Student: Which surface does this nanobody cover on its target, a glyoxalase from Mycobacteriales?

The target sequence, possibly one domain of the protein, is: MSSVFFADIPETEPIWKNAVGDSALEIRHVGTYVELRFPDAITIDRRSTGARHAVWYSCLGALDHARVVQFDKDALRIVADSGS

The starting nanobody is: QVQLQESGGGLVQAGGSLRLSCTTSGFTFYALLLSWFRQAPGEEREFVGAISANDDDTDYADSVEGRFTISRDNAKNTFYLQMNSLKTEDTAVYYCARMSRIRKRPGLPILYMVWGQGTQVTVSS

Structure prediction before any mutation:
């Protein structure tokens, strides 16, 4: 199981709320973070979020057993990974 | 550990051009994106543009689109902000930034924005 973390603030809410998994997602609030748990992969379409550039490009807080494969003006895509 | 140093700032007349450089020193990488921000006195730090390390895709704030261009030279560990058609409202301290991962003590792998110290750009009319 892999995770991605976003700061638990109003500005990031549109980002993690628009996340789509290849499989079912679990959302948890952990300390000052929102954790999205996923088995395979997760995609967030930037346009769907309406986030300003500054929020979009600074939104990632942490990764756990996960690797970013896309982070650009169109999407954030993260896949399961056993790396550090 | 990772350090960023901006250079190339200065005084320029409106309509002029400048090229800023951001050089990375120190070792190691999990670089997701390289970005430029700016901050005018009394204002919040503002996004200027970014280049994705995964695919070299670029993105810019609306206020600079068409006037500013980000590029990089991996052999020199340097990326650039080319600023053309400068306006007085472009006056600010410009910061480069990159996302870096730190190896951590027991717990979560944390992603960090590493910031340079800033370089002043002043556009006079």
């Amino acid at each position: 199981m892999s995770s991605v973390f976003f700061a638990d603030i109003p500005e990031t809410e549109p980002i993690w709320k628009n996340a789509v998994g290849d499989s079912a997602l679990e959302i948890r609030h952990v300390g000052t973070y929102v954790e999205l748990r996923f088995p395979d992969a997760i995609t967030i379409d930037r346009r769907s979020t309406g986030a300003r550039h500054a929020v979009w490009y600074s939104c990632l807080g942490a990764l756990d057993h996960a690797r970013v494969v896309q982070f650009d003006k169109d999407a954030l895509r993260i896949v399961a990974d056993s790396g550090s | 550990q990772v350090q960023l140093q901006e250079s190339g700032g200065g005084l320029v007349q409106a309509g002029g051009s400048l090229r800023l450089s951001c050089t990375t020193s120190g070792f190691t990488f999990y670089a997701l994106l390289l970005s430029w921000f700016r901050q005018a006195p009394g204002e919040e730090r503002e996004f200027v543009g970014a280049i994705s390390a995964n695919d070299d895709d670029t993105d810019y704030a609306d206020s600079v689109e068409g006037r500013f261009t980000i590029s990089r030279d991996n052999a020199k560990n340097t990326f650039y902000l080319q600023m053309n058609s400068l306006k007085t409202e472009d006056t600010a301290v410009y910061y480069c930034a990159r996302m870096s991962r730190i190896r951590k003590r027991p717990g979560l792998p944390i992603l960090y924005m590493v910031w340079g110290q800033g370089t002043q750009v002043t556009v006079s009319s």

Tutor: It covers a helical stretch and neighboring strands and loops, with hydrophobic side chains, polar groups and exposed backbone. Every structure and outcome here is computed, and none is measured. Numbering is sequential along each chain, with no antibody scheme. Each variant is made from and compared with the incumbent, the best design so far.

Student: What about Y30W with R103N? In CDR1, Y30 touches target L63 and hydrogen-bonds to the V68 backbone. In CDR3, R103 grazes target S84.

Tutor: The pair is expected to reduce affinity. Neither new residue keeps a steady contact, and binder D57 loses its bond to the target K73 backbone. Losing the tyrosine hydroxyl may matter, but neither mutation is isolated.

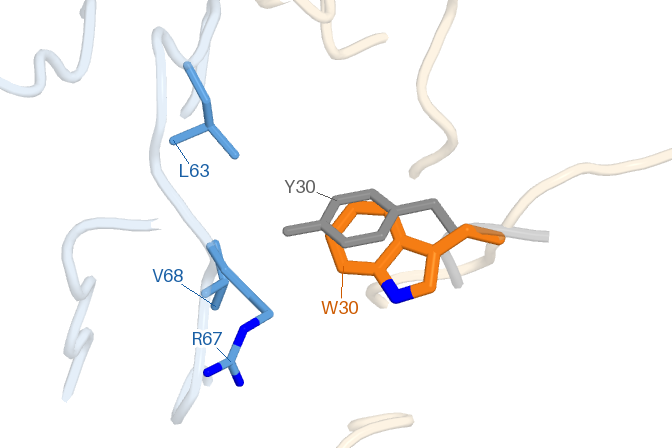
Y30W beside target L63, R67 and V68, with the old side chain gray, the new one orange and target residues blue. These views use one predicted model apiece and draw its polar contacts as dashes; the discussion ignores those that don't recur across predictions.

Student: And Y30L with L108Y? L108, in CDR3, rests against target F5 and A62.

Tutor: This is disfavored by the calculation. Y108 keeps those partners and adds target D64, but L30 makes no lasting contact. The loss at position 30 may outweigh any gain.

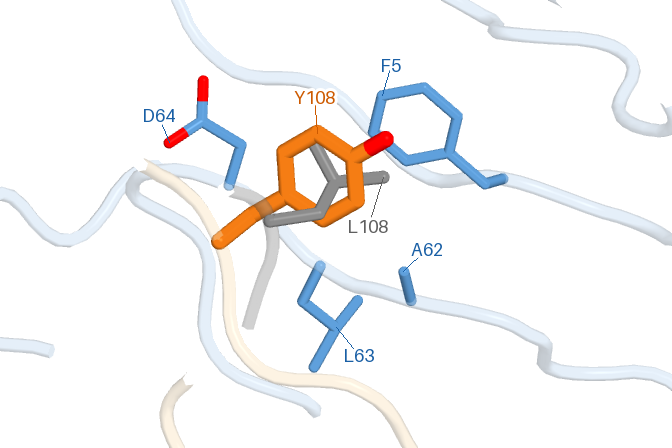
L108Y near target F5, A62 and D64.

Student: In CDR2, S52 hydrogen-bonds to the target F71 backbone and touches D72. What does S52Y do?

Tutor: It is predicted to destabilize the complex greatly, and no reliable binding arrangement emerges. A ring probably cannot fit where the small serine approaches the backbone.

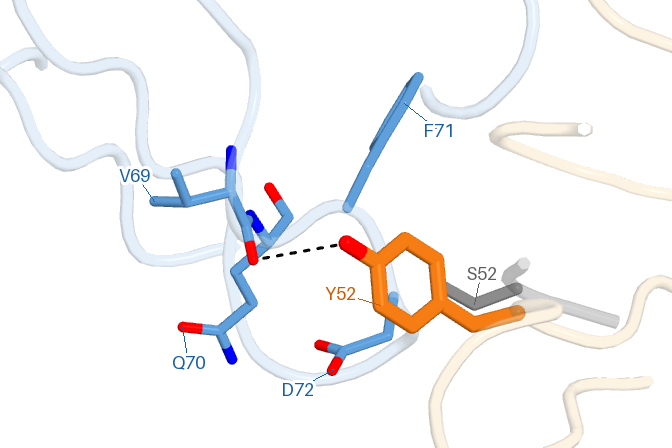
S52Y beside target V69 through D72.

Student: What about the smaller S52V?

Tutor: Valine is predicted to diminish binding, though less severely, and its placement is also uncertain. It has no hydroxyl, so compactness alone seems insufficient.

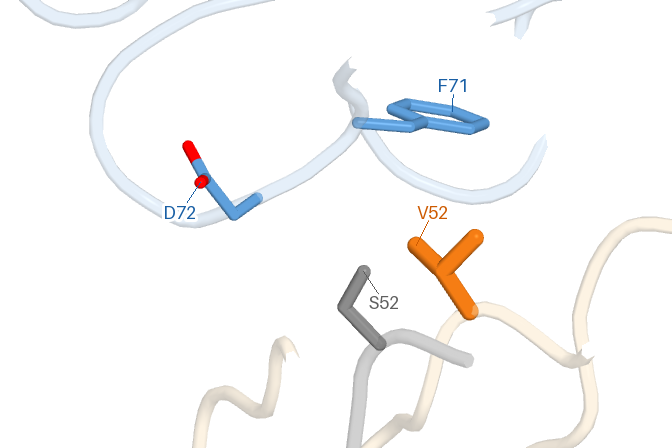
S52V with target F71 and D72.

Student: Suppose S52R comes with L32Y, in CDR1, where leucine contacts target V68 and F71?

Tutor: The calculation strongly disfavors that, leaving the docking unresolved. Crowding by arginine would fit the other position 52 results, but the share of L32Y is unknown.

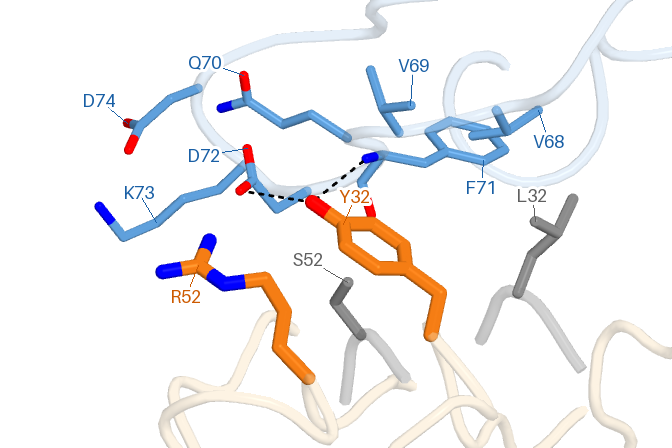
L32Y and S52R along target V68 through D74.

Student: D59, in CDR2, hydrogen-bonds to target H53 and Y57 and lies against K73. How does D59Y fare?

Tutor: It is expected to reduce affinity sharply. There is no trustworthy pose, but tyrosine plausibly crowds the site while removing a compact hydrogen-bond acceptor.

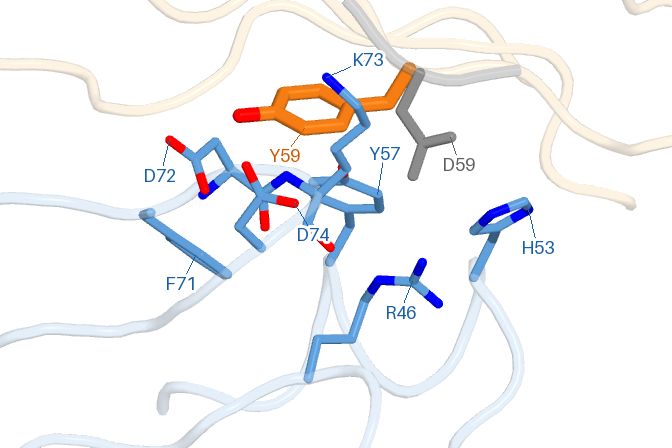
D59Y laid onto the earlier design's pose, near target H53, Y57 and K73.

Student: And R101I, in CDR3? That arginine only brushes target S84.

Tutor: Predicted binding is about unchanged, so the incumbent stays. I101 has no steady partner, and some contacts elsewhere lapse, including binder Y30's hydrogen bond. That bond therefore seems dispensable.

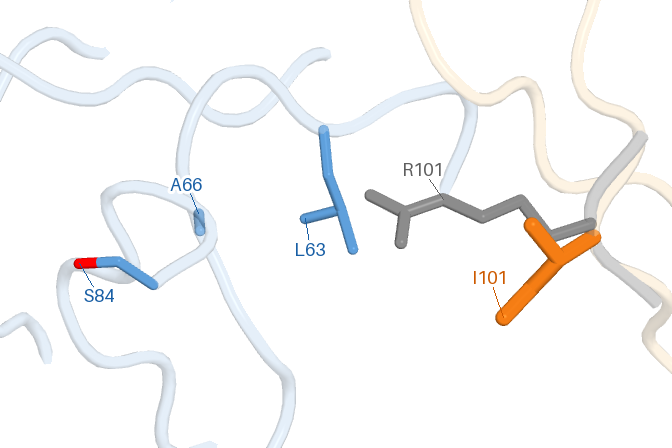
R101I with target L63, A66 and S84.

Student: What about R103K, at the other arginine skimming target S84?

Tutor: The calculation is essentially indifferent, and the mutation is not kept. Lysine preserves the charge and makes no persistent contact, suggesting a peripheral position.

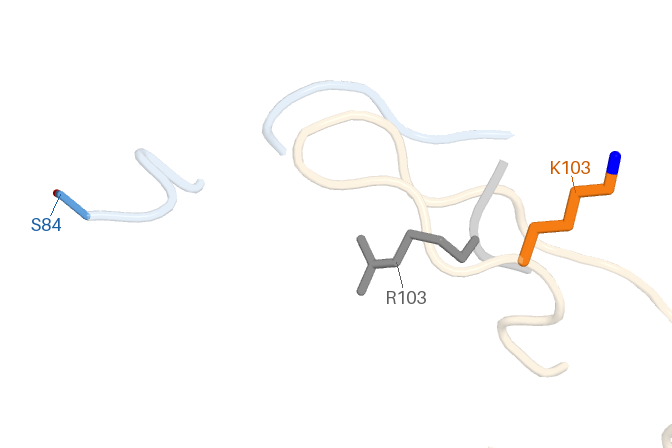
R103K near target S84.

Student: Back at the aspartate bonded to target H53 and Y57, what does D59T do?

Tutor: It is predicted to diminish binding greatly, with no dependable pose. Threonine is polar, but its hydroxyl probably cannot reproduce the carboxylate's bonding.

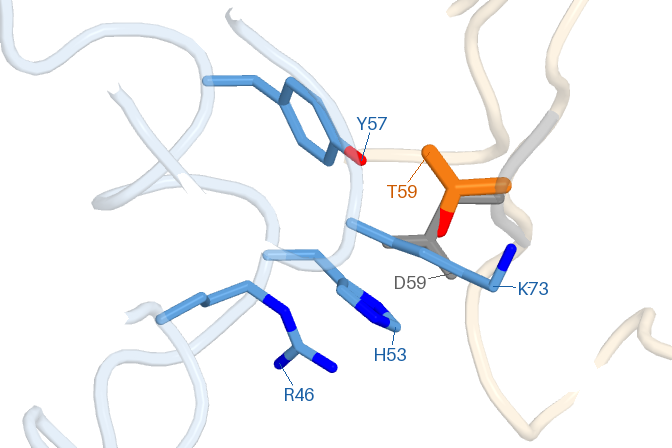
D59T overlaid on the earlier design's pose, with target R46, H53, Y57 and K73.

Student: And D59A?

Tutor: Alanine is heavily disfavored by the calculation, and the binder cannot be placed reliably. Since alanine adds no bulk, the missing aspartate interactions are the likely cause.

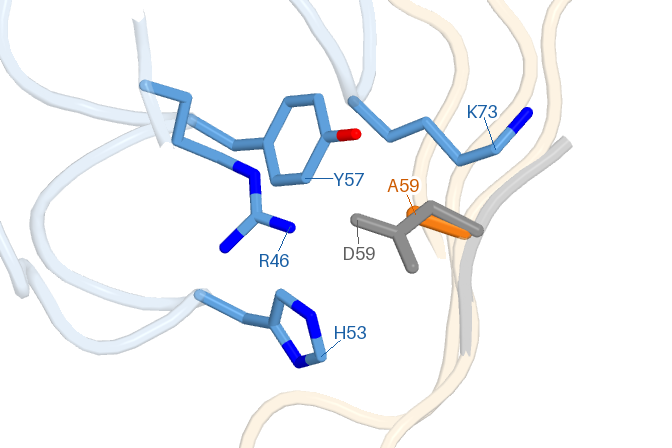
D59A on the earlier design's pose, beside target H53 and Y57.

Student: What if D59K reverses the charge?

Tutor: A large destabilization of the complex is predicted, again without a settled arrangement. Lysine cannot accept hydrogen bonds when charged, and it may repel nearby target R46 and K73.

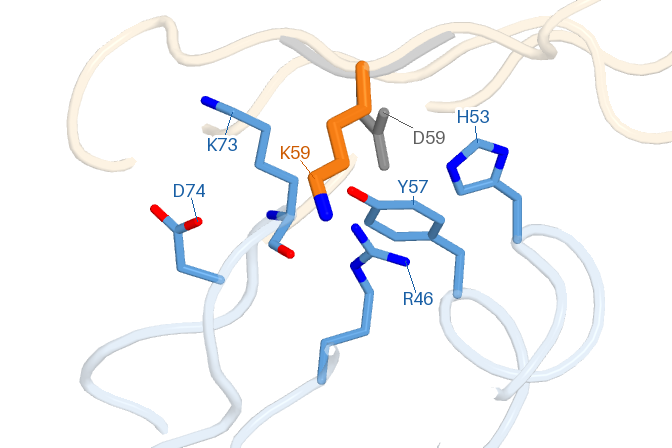
D59K superimposed on the earlier design's pose, among target R46, H53, Y57 and K73.

Student: How about S52N, a polar replacement for the serine bonded to target F71?

Tutor: That is expected to reduce affinity steeply, and the geometry is uncertain. Asparagine can hydrogen-bond, so the site apparently needs serine's small size as well as its polarity.

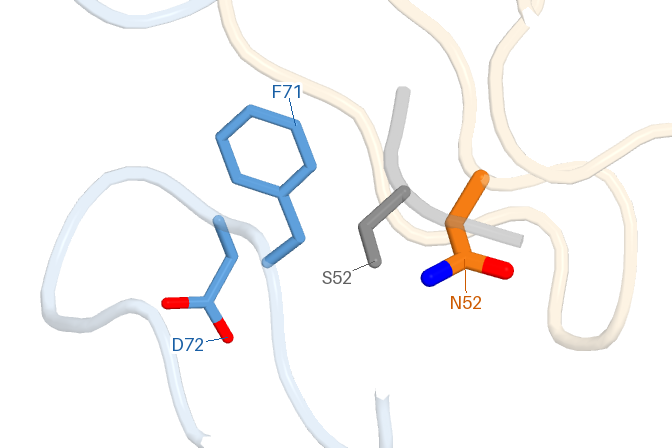
S52N next to target F71 and D72.

Student: N54, in CDR2, sits loosely by target V68 through F71. What happens with N54I?

Tutor: It is expected to enhance affinity greatly and becomes the incumbent. I54 settles against target V68, V69 and Q70, probably burying nonpolar strand surface that asparagine covers poorly. The gain comes despite losses elsewhere, including binder Y30's hydrogen bond and binder L32's contact with target F71.

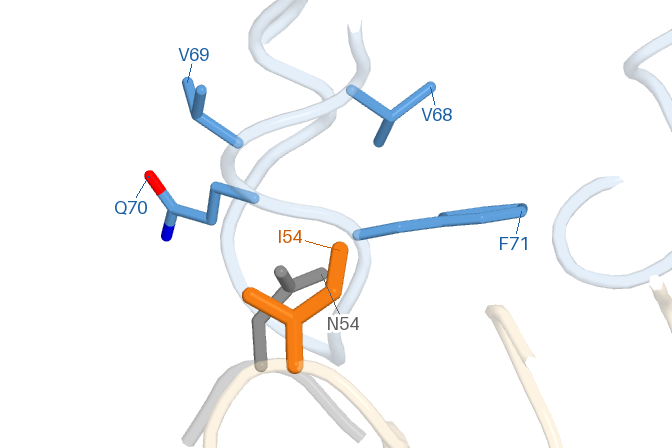
N54I alongside target V68, V69, Q70 and F71.

Student: With I54 in place, what about S52R plus L108K? S52 still bonds to target F71, and L108 now touches target A62 and D64.

Tutor: The pair is predicted to destabilize the complex severely, yielding no credible pose. Losing the serine could explain it, so L108K cannot be judged separately.

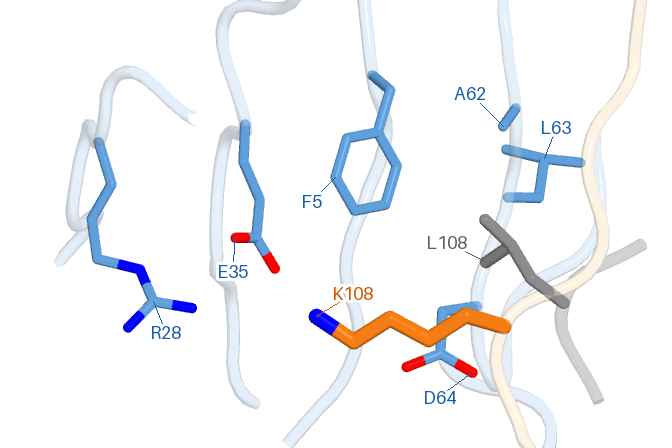
L108K near target F5, A62 and D64.

Student: And D57H with R101S? In CDR2, D57 forms a salt bridge with target K73 and bonds to its backbone, while touching the like-charged D72. R101 grazes target A66, R67 and S84.

Tutor: Together they are predicted to diminish binding greatly. H57 hydrogen-bonds to target D72 but loses the K73 interactions, and S101 holds no steady contact. Gripping K73 may be worth more than relieving repulsion, although R101S could contribute.

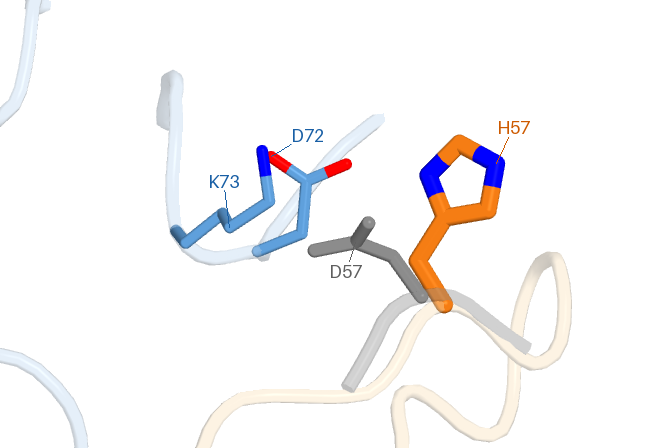
D57H with target D72 and K73.

Student: A50, in CDR2, lies against target Y57. What does A50W do?

Tutor: The calculation strongly disfavors it and finds no convincing placement. Alanine already reaches the target's ring, probably leaving no room for tryptophan.

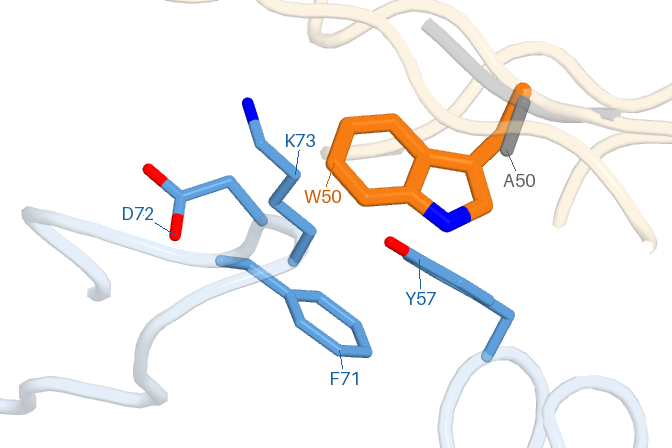
A50W laid onto the earlier design's pose, near target Y57 and F71.

Student: What about L33I, in CDR1, where leucine meets target Y57 and F71?

Tutor: It is predicted to boost binding and joins N54I in the incumbent. I33 keeps both partners, while binder M113 gains target S58 and binder L111 loses target A62. Different branching may fit the rings better, but the contacts do not clearly explain the gain.

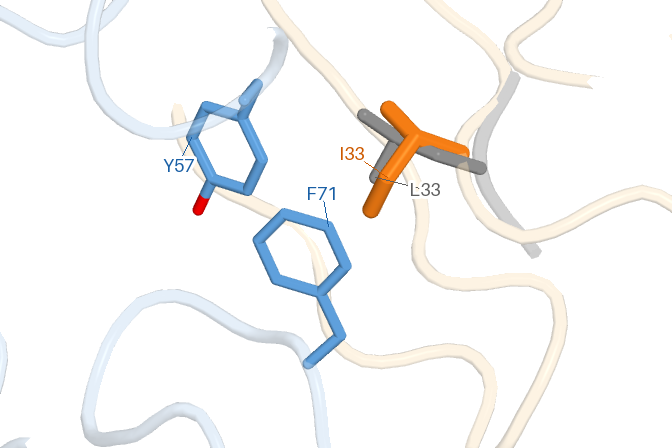
L33I beside target Y57 and F71.

Student: And M99L with L111V, in CDR3? M99 contacts target S58, L60 and F71. L111 touches target L60 and L63 and pairs backbone to backbone with G61.

Tutor: This variant is predicted to stabilize the complex, and both mutations carry forward. L99 retains target S58 and F71. V111 keeps leucine's interactions and adds packing against target G61 and A62. Binder R101 now meets target L63 and bonds to the A66 backbone, though binder I54 loses target Q70. Shorter side chains may let the loop sit closer, but neither mutation earns the credit alone.

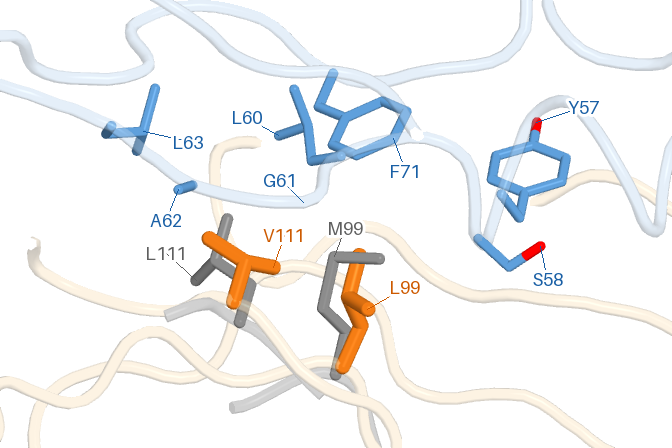
M99L and L111V with target S58, L60, G61, A62, L63 and F71.

Student: What about A53L? That CDR2 alanine has no regular target partner.

Tutor: Expected affinity hardly moves, so the incumbent stands. Binder I54 and L108 regain target Q70 and A62 respectively, but L53 itself remains unengaged, probably too distant to help.

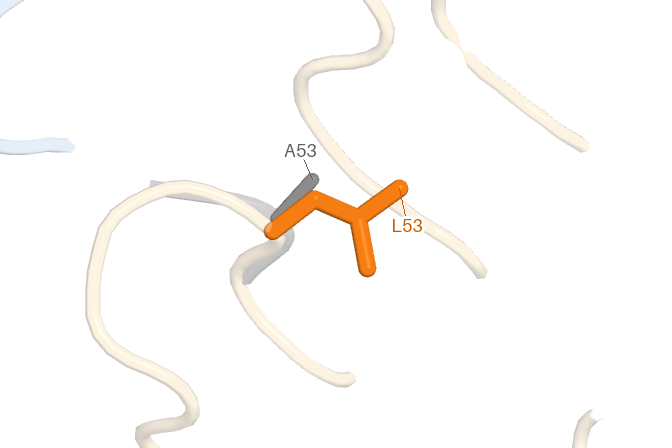
A53L, with no target residue close enough to draw.

Student: Which design comes out best overall?

Tutor: The one carrying L33I, N54I, M99L and L111V. It has a confidently modelled interface and is strongly favored by the calculation over the start.

Its sequence is: QVQLQESGGGLVQAGGSLRLSCTTSGFTFYALILSWFRQAPGEEREFVGAISAIDDDTDYADSVEGRFTISRDNAKNTFYLQMNSLKTEDTAVYYCARLSRIRKRPGLPIVYMVWGQGTQVTVSS

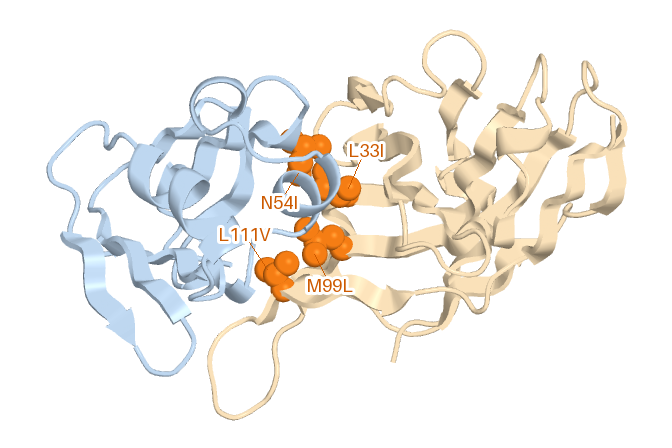
The whole final complex, with the target pale blue, the binder pale orange and side chains that differ from the start as orange spheres.

Student: So what does this target want from a binder?

Tutor: The predictions favor precise polar contacts in CDR2: a small hydroxyl at 52 for the target F71 backbone, aspartate at 59 for target H53 and Y57, and probably aspartate at 57 for target K73.

Around these, they favor closely fitted hydrophobic side chains. Isoleucine at 54 covers target V68 and V69, isoleucine at 33 meets target Y57 and F71, and alanine at 50 leaves room for Y57. Leucine at 99 and valine at 111 are favored as a pair along target S58 through L63. Framework F37 and F47 also contact the target helix, though no variant tests them.

The predictions argue against replacing binder S52 or D59, putting a large ring at 50 and, less certainly, replacing Y30. They show little to gain from the single mutations at fringe positions 53 and 103.